# Side-chain recognition between a minibinder and an HxlR-type protein

The surface that the binder covers is largely helical and unusually rich in tryptophan. Indole rings and leucines form a broad hydrophobic face, with histidine, glutamine and arginine among them, and the site continues onto neighbouring strands and a loop. It belongs to the target, an HTH hxlR-type domain-containing protein from Levilactobacillus.

Target sequence: MEPTIRGLEATRAIVTQPLQWQVLLLLAEAPQSPGMLSRQIPIWQHWRCWLGLLQLQRHQLVMFHMKQWCWSLTAAGETLRPILNAIQTCNATQKGGNSNDT

The binder is a 79-residue miniprotein that meets this face with three helices.

Starting binder sequence: SFEEAYVDFMVEEFERFVEADPERAEEGFYESLEELREFKAMGDERIEYIVEGMMEAILRVARKHGFDDLAERAEEVMQ

The predicted pose of the binder on its target:
């Protein structure tokens, strides 16, 4: 319905880097400590990951909880879930299409 | 404090980056400082401690590994 389309339009202006989407996907599964995120992202992307989190927090999509020592989606970030689900479906289709004879 | 814990974590992360590829790490730190300067200029109090902590971590790592020009840049940005 309309909320998905409006969410997509607003998100395109805010989330511009592929790594930011990867981080959002990880946080959609569960809140993640900085250590957990670092283990799931290649070392040469860690610096972009930390900067990307700052940009997402600037736009109020994620938040760092110092007491819990974790990043999580905000209520606004949770509205991205339909888009995140679509990205996961697209990624799974691409991997399957690239090597379909497994 | 929580702020100190954040800086310590970022130092450890950046140290691993330097160990993996020191030239690529130094380049990434220069790029990071440029973006952090922009974030600092925005004056957003909610992210200030993160921005300051990342700059401090870059400074500490640069000093430790003899990246003297990078350390000087970090000090300038933190001013």
């Amino acid at each position: 319905m309309e909320p998905t389309i409006r969410g997509l339009e607003a998100t395109r202006a805010i989330v511009t880097q592929p790594l930011q989407w990867q981080v959002l996907l990880l946080l959609a599964e569960a809140p993640q400590s900085p250590g957990m995120l670092s283990r799931q992202i290649p070392i040469w992307q860690h610096w972009r990951c930390w900067l990307g989190l700052l940009q997402l927090q600037r736009h109020q999509l994620v938040m760092f909880h110092m007491k819990q020592w974790c990043w999580s989606l905000t209520a606004a970030g949770e509205t991205l879930r339909p888009i995140l689900n679509a990205i996961q479906t697209c990624n799974a289709t691409q991997k399957g299409g690239n090597s379909n004879d497994t | 404090s929580f702020e100190e814990a954040y800086v310590d974590f970022m130092v450890e992360e950046f140290e691993r980056f330097v160990e993996a590829d020191p030239e690529r790490a130094e380049e990434g730190f220069y790029e990071s400082l440029e973006e952090l300067r922009e974030f600092k200029a925005m004056g957003d109090e909610r992210i200030e401690y993160i921005v300051e902590g990342m700059m401090e971590a870059i400074l500490r790592v640069a000093r430790k590994h003899g990246f003297d020009d990078l350390a000087e840049r970090a000090e300038e940005v933190m001013q």

Every structure and binding outcome described here is computed, and none has been measured. Each mutant is made from, and compared with, the baseline, meaning the best design so far. All substitutions are in the binder.

## 1. E3M/F9L

The double substitution E3M/F9L, in helix 1, is predicted to impair binding severely. In the baseline, binder Glu3 rests against target Met66, while binder Phe9 lies among target Pro34, Gly35, Trp50 and Trp69. The mutant yields no reliable model of the complex. Leucine may be a poor replacement for a flat ring in this aromatic setting, but its effect cannot be separated from that of E3M. Neither substitution is kept.

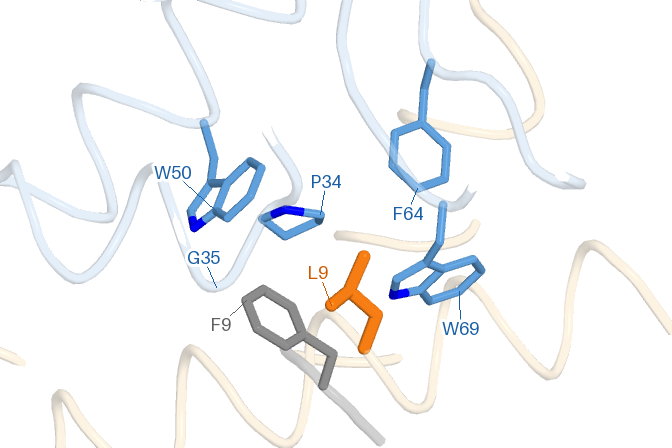
F9L beside target Pro34, Gly35, Trp50 and Trp69, with the old side chain in gray, the new one in orange and target residues in blue. Each close-up shows one of several predicted models, with close polar atoms joined by dashes; the description keeps to bonds found in a majority of the models.

## 2. F9M/E35Y

Predicted affinity decreases sharply with F9M/E35Y, and the baseline stands. A flexible thioether replaces the ring of binder Phe9, and a bulky phenol replaces Glu35, which in helix 2 contacts target Leu51. The binder can no longer be placed with confidence. Loss of the ring is again a plausible cause, although the tyrosine could also contribute.

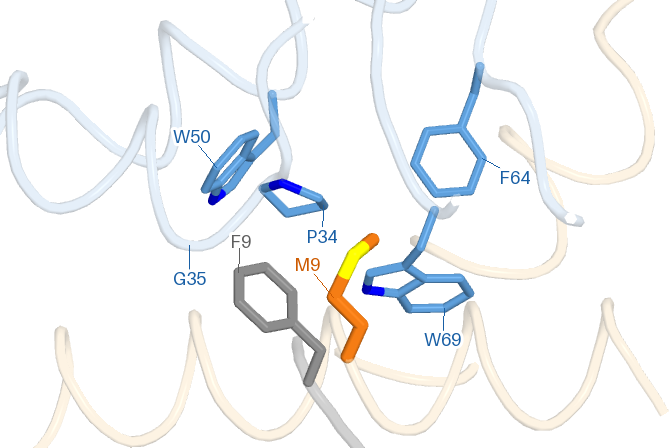
F9M with target Pro34, Gly35, Trp50, Phe64 and Trp69.

## 3. S32T/M54A

Combining S32T in helix 2 with M54A in helix 3 brings a large decrease in predicted affinity. Binder Ser32 only grazes target Trp47 and Leu51, whereas binder Met54 packs against target Trp50 and Leu51. No dependable bound arrangement emerges for the mutant. Alanine probably leaves a gap in the hydrophobic interface, though the added branch of threonine may disturb it too. Both changes are dropped.

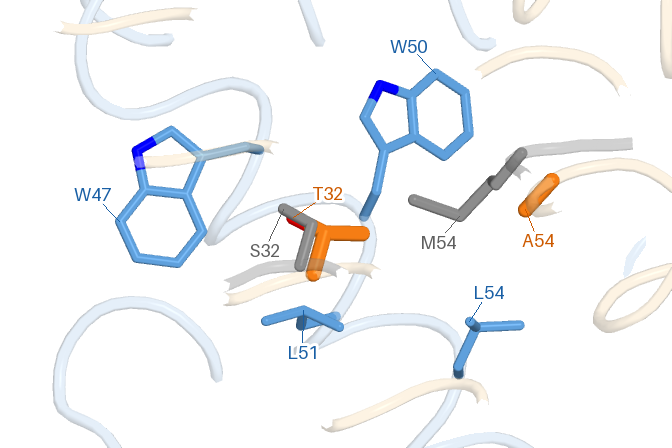
S32T/M54A near target Trp47, Trp50, Leu51 and Leu54.

## 4. R24E

The charge reversal R24E, in helix 2, leaves predicted affinity about the same. Binder Arg24 lies against target Trp44, and glutamate finds no lasting contact in its place. Elsewhere, binder Val51 gains contact with target Leu54, and binder Glu31 loses its salt bridge to target Arg48. Arginine often pairs well with an indole, but here that pairing seems dispensable or easily offset. The baseline is unchanged.

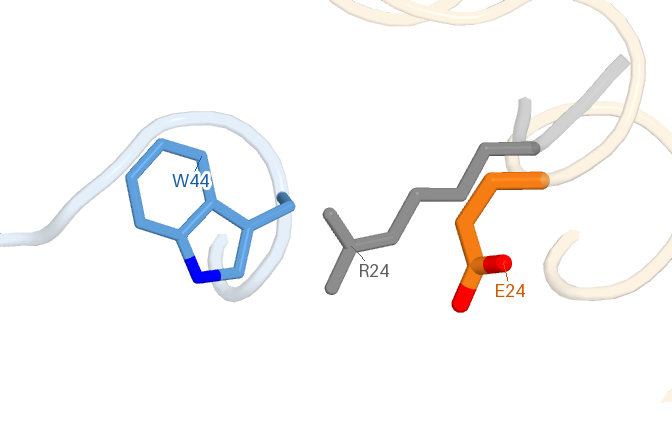
R24E next to target Trp44.

## 5. F9W/F17N

F9W/F17N, which alters two aromatic residues of helix 1, is predicted to impair binding greatly and is discarded. Binder Phe17 normally meets target Ile43, Trp44 and Trp47, a nonpolar patch that a small amide is ill suited to cover. Tryptophan at binder position 9 may meanwhile be too large for the space beside target Pro34 and Gly35. With no trustworthy model of the complex, either explanation or both may hold.

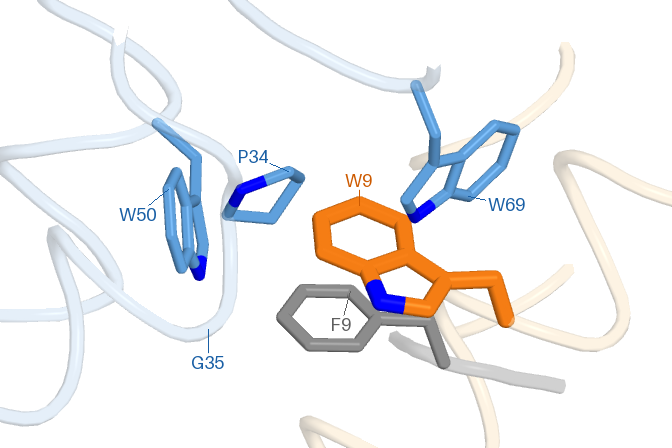
F9W among target Pro34, Gly35, Trp50 and Trp69.

## 6. R24K

With the conservative substitution R24K, predicted affinity is essentially unchanged. Lysine preserves the positive charge but does not maintain the contact with target Trp44. Since side chains of either charge give up that contact without evident cost, binder position 24 appears to contribute little. Arginine remains in the baseline.

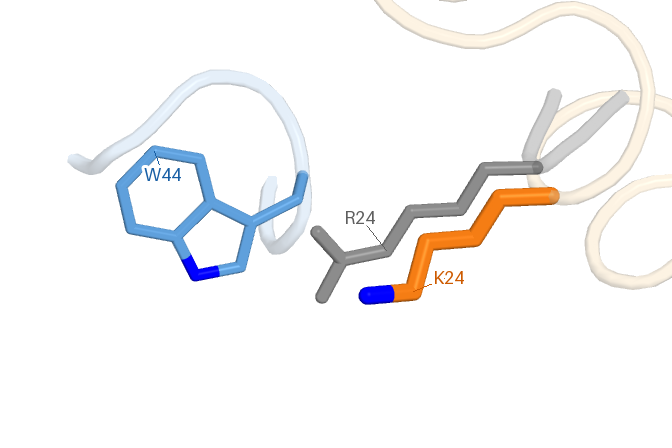
R24K alongside target Trp44.

## 7. E13I

The single substitution E13I, in helix 1, causes a steep decrease in predicted affinity. Binder Glu13 forms a hydrogen bond with target His46 and leans on target Trp50, whereas the mutant has no convincing bound position. Isoleucine's side chain cannot form hydrogen bonds, and it branches close to the backbone. The likely inference is that this spot needs a suitably shaped polar group, even on so hydrophobic a face. Glutamate stays.

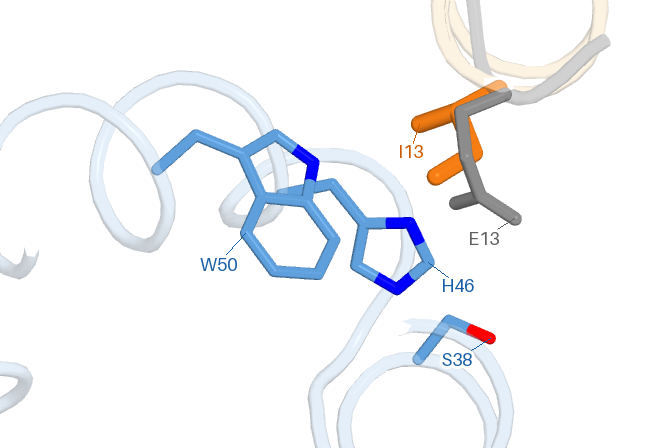
E13I with target Ser38, His46 and Trp50.

## 8. I50Q

I50Q, in helix 3, is predicted to improve binding and becomes the baseline. Binder Ile50 touches target Leu54 and Trp71. Glutamine keeps the Leu54 contact, gives up Trp71 and forms a hydrogen bond with target Gln57. Its methylene groups can pack while its amide reaches a polar partner, so the gain could reflect the new bond, the replacement of a β-branched residue by a longer and more flexible one, or both.

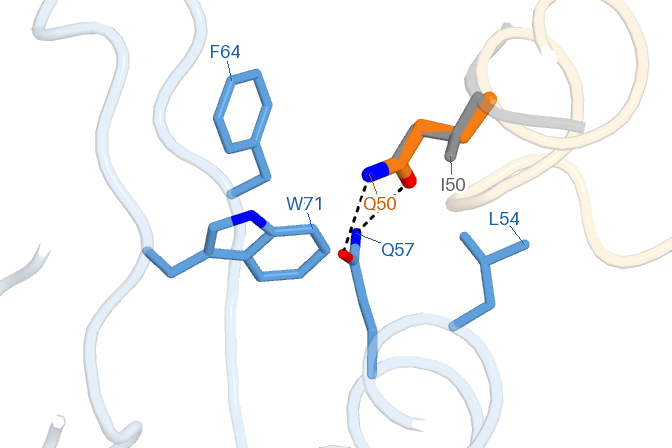
I50Q amid target Leu54, Gln57, Phe64 and Trp71.

## 9. E13Y

Predicted affinity decreases drastically for E13Y, which is not retained. In the current baseline, binder Glu13 hydrogen-bonds to target Ser38 as well as His46 and still lies against Trp50. The tyrosine mutant cannot be modelled reliably on the target. Tyrosine can form hydrogen bonds, so that ability alone seems insufficient: its ring probably crowds a site better suited to a compact carboxylate.

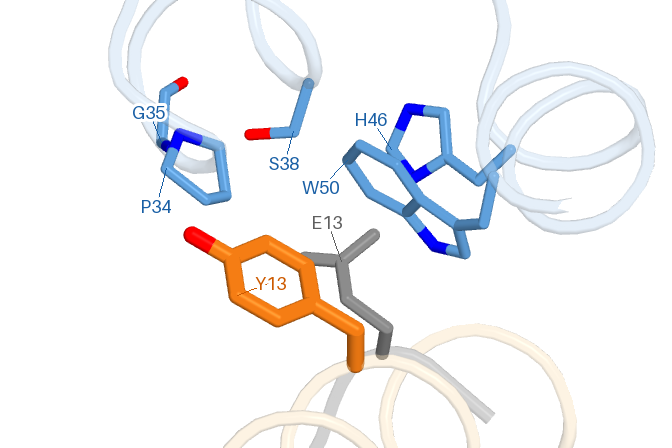
E13Y with target Pro34, Gly35, Ser38, His46 and Trp50.

## 10. A5R

With A5R, near the start of helix 1, predicted affinity increases. The old alanine and the new arginine both contact target Trp69, and no new partner appears to explain the gain. A longer side chain may simply cover the indole more fully than a methyl group can. A5R joins I50Q in the baseline.

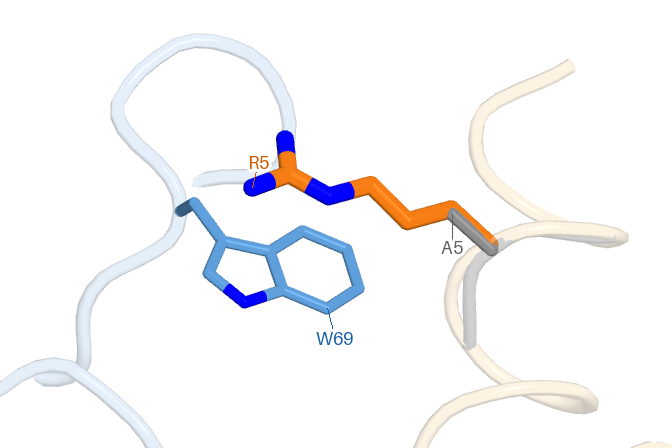
A5R beside target Trp69.

## 11. Y6E

Y6E makes no appreciable difference to predicted affinity and is not carried forward. Binder Tyr6, in helix 1, sits against target Trp69, and glutamate does likewise. That an acid can stand in for the ring suggests that this contact does not depend on aromatic stacking.

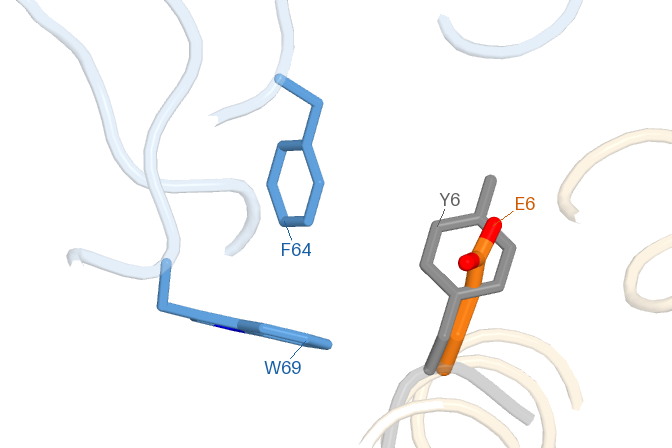
Y6E near target Phe64 and Trp69.

## 12. Q50M

Predicted affinity holds steady with Q50M. Methionine keeps the contact with target Leu54 and exchanges the hydrogen bond to Gln57 for packing against target Phe64 and Trp71. Binder Glu13 also loses its bond to target Ser38. The bond to Gln57 thus appears replaceable: extra packing may compensate for it, or the long, flexible shape shared by glutamine and methionine may be what matters. The baseline keeps Gln50.

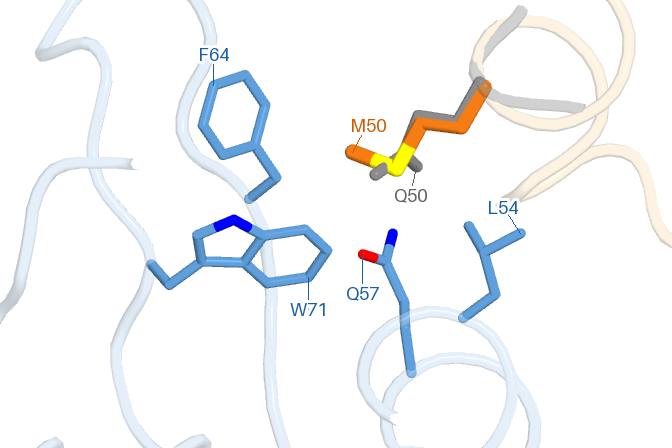
Q50M among target Leu54, Gln57, Phe64 and Trp71.

## 13. E13D/Y49M

The pair E13D/Y49M is predicted to improve binding, and both substitutions enter the baseline. Binder Asp13 no longer bonds to target Ser38, but it hydrogen-bonds to both His46 and Trp50 and packs against each. In helix 3, binder Met49 touches target Met66 as tyrosine did. Binder Phe14 now reaches target Trp50 and binder Arg16 reaches target Ile43, while the salt bridge from binder Glu31 to target Arg48 disappears.

A shorter acid may let helix 1 settle closer to the target while preserving the carboxylate that isoleucine and tyrosine lack. Neither substitution is tested alone, however, so the gain belongs to the pair.

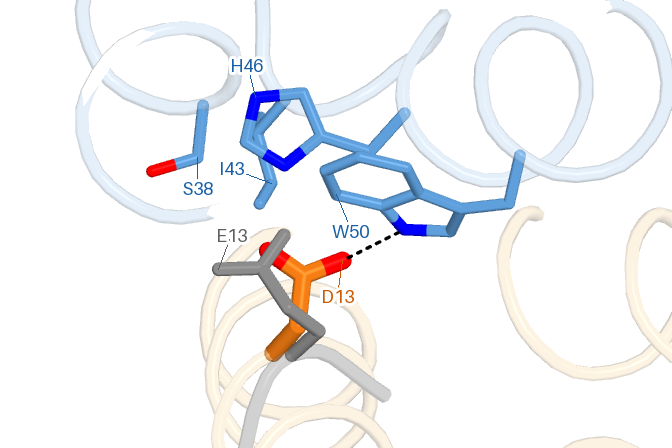
E13D with target Ser38, Ile43, His46 and Trp50.

## 14. E31K

Reversing a charge in helix 2 with E31K has little effect on predicted affinity. Lysine lies against target Trp47 just as glutamate does, and binder Tyr6 picks up a contact with target Phe64. The baseline already lacks the salt bridge to target Arg48, which may be why the reversal is tolerated. Glutamate is retained.

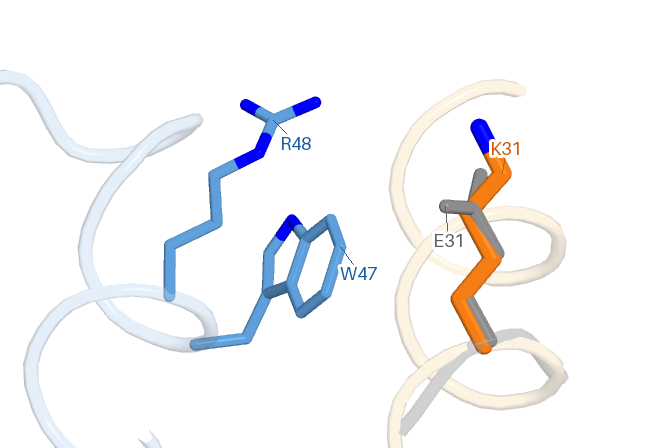
E31K beside target Trp47 and Arg48.

## 15. R16E

R16E, in helix 1, is predicted neither to improve nor to impair binding noticeably, so the baseline stands. Arginine and glutamate both touch target Ile43. A nonpolar partner presumably engages the methylene groups common to the two, leaving the terminal charge unimportant.

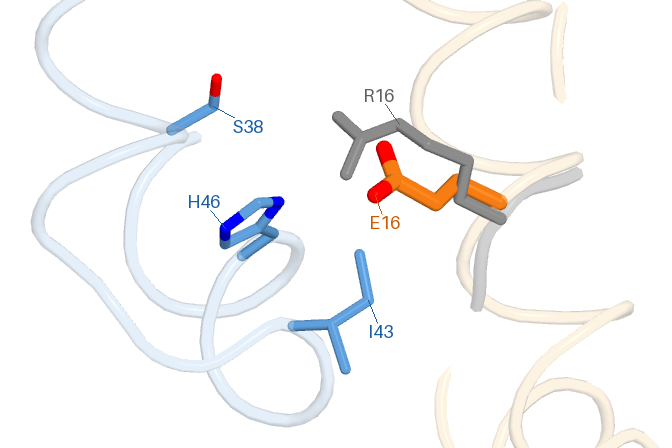
R16E near target Ser38, Ile43 and His46.

## 16. E31V

The E31V mutant roughly matches the baseline in predicted affinity and is set aside. Valine, although short and uncharged, maintains the contact with target Trp47. Acidic, basic and aliphatic residues all serve at binder position 31, which implies that this contact has little chemical selectivity.

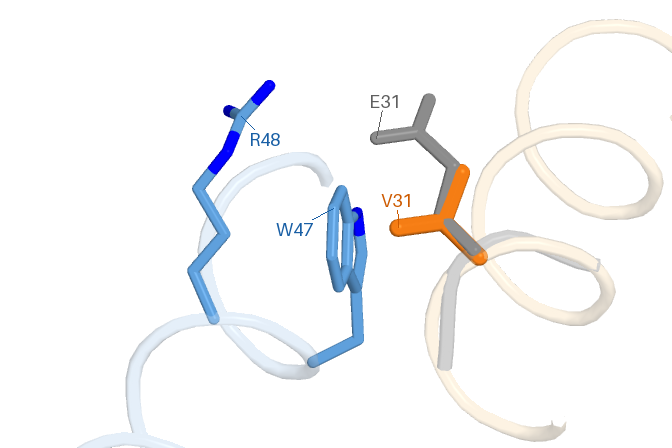
E31V with target Trp47 and Arg48.

## 17. R5M

After R5M, predicted affinity stays about where it was. Methionine rests on target Trp69 as arginine does. This argues against a need for cation–π attraction at binder position 5, and suggests that the advantage over alanine comes from length and contact area. Arg5 remains in the baseline.

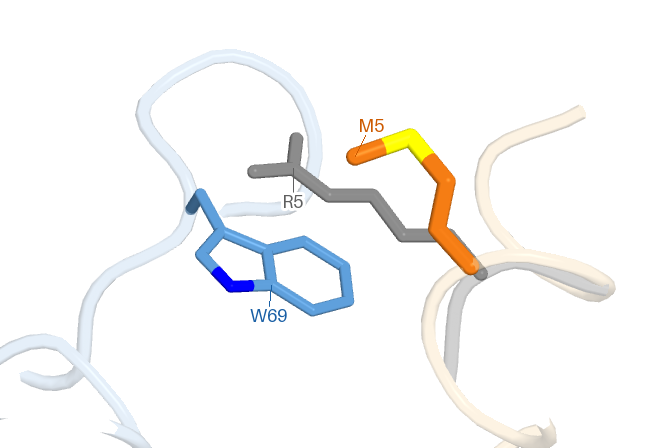
R5M next to target Trp69.

## 18. Y6W/E31P

Y6W/E31P produces no clear change in predicted affinity and is not adopted. Binder Trp6 keeps the contact with target Trp69, while binder Pro31 has no persistent partner. In helix 2, Ser32 now packs against target Trp47, and binder Glu35 gains a hydrogen bond to that tryptophan and a salt bridge to target Arg48. In helix 1, Phe14 loses target Trp50, and binder Phe17 loses target Ile43 and Trp44. Proline may distort helix 2 and shift the interface so that gains offset losses, although the larger ring at position 6 could play a part.

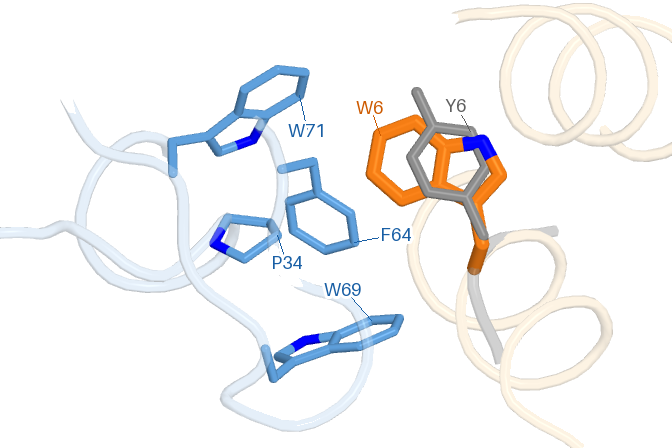
Y6W with target Pro34, Phe64, Trp69 and Trp71.

## The resulting design and what the target favors

The best design overall is mutant 13, which differs from the start by A5R/E13D/Y49M/I50Q and has a far higher predicted affinity.

Final binder sequence: SFEERYVDFMVEDFERFVEADPERAEEGFYESLEELREFKAMGDERIEMQVEGMMEAILRVARKHGFDDLAERAEEVMQ

Its interface is modelled with confidence. Helix 1 runs from target Met66 and Trp69 past Trp50 to Trp44. On helix 2, binder Leu36, Phe39 and Met42 together cover target Leu51, Leu54, Gln55 and Arg58. In the following loop, binder Arg46 hydrogen-bonds through its backbone to target Gln57 and also bonds to the backbone of target Arg58.

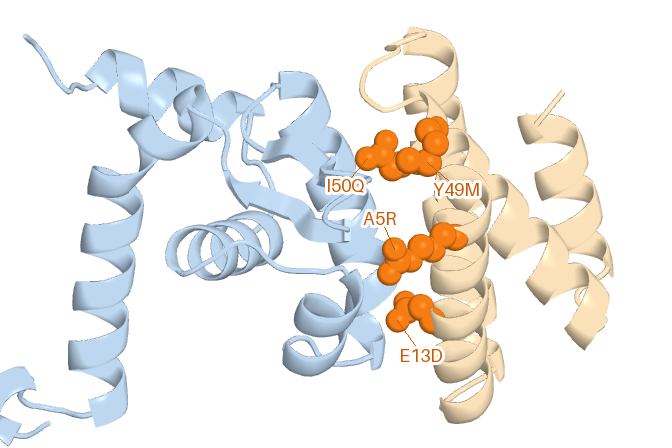
The final complex, with the target in pale blue, the binder in pale orange and the side chains changed by A5R/E13D/Y49M/I50Q as orange spheres.

The predictions favor a binder organized around target Trp50. The clearest preference is for a carboxylate at binder position 13, facing target His46 and Trp50, with the best result coming from aspartate in combination with Met49. They also favor retaining binder Phe9, Phe17 and Met54 as hydrophobic packing residues, although the evidence for each comes only from double mutants. Long, flexible side chains are preferred at two further sites: arginine or methionine at binder position 5, against target Trp69, and glutamine or methionine at binder position 50, against target Leu54.

Binder positions 6, 16, 24 and 31 accept varied chemistry, and altering their charge offers no predicted benefit. The changes to avoid, by these predictions, are a branched hydrophobe or bulky ring at position 13, replacement of the phenylalanines at 9 and 17, and truncation of Met54.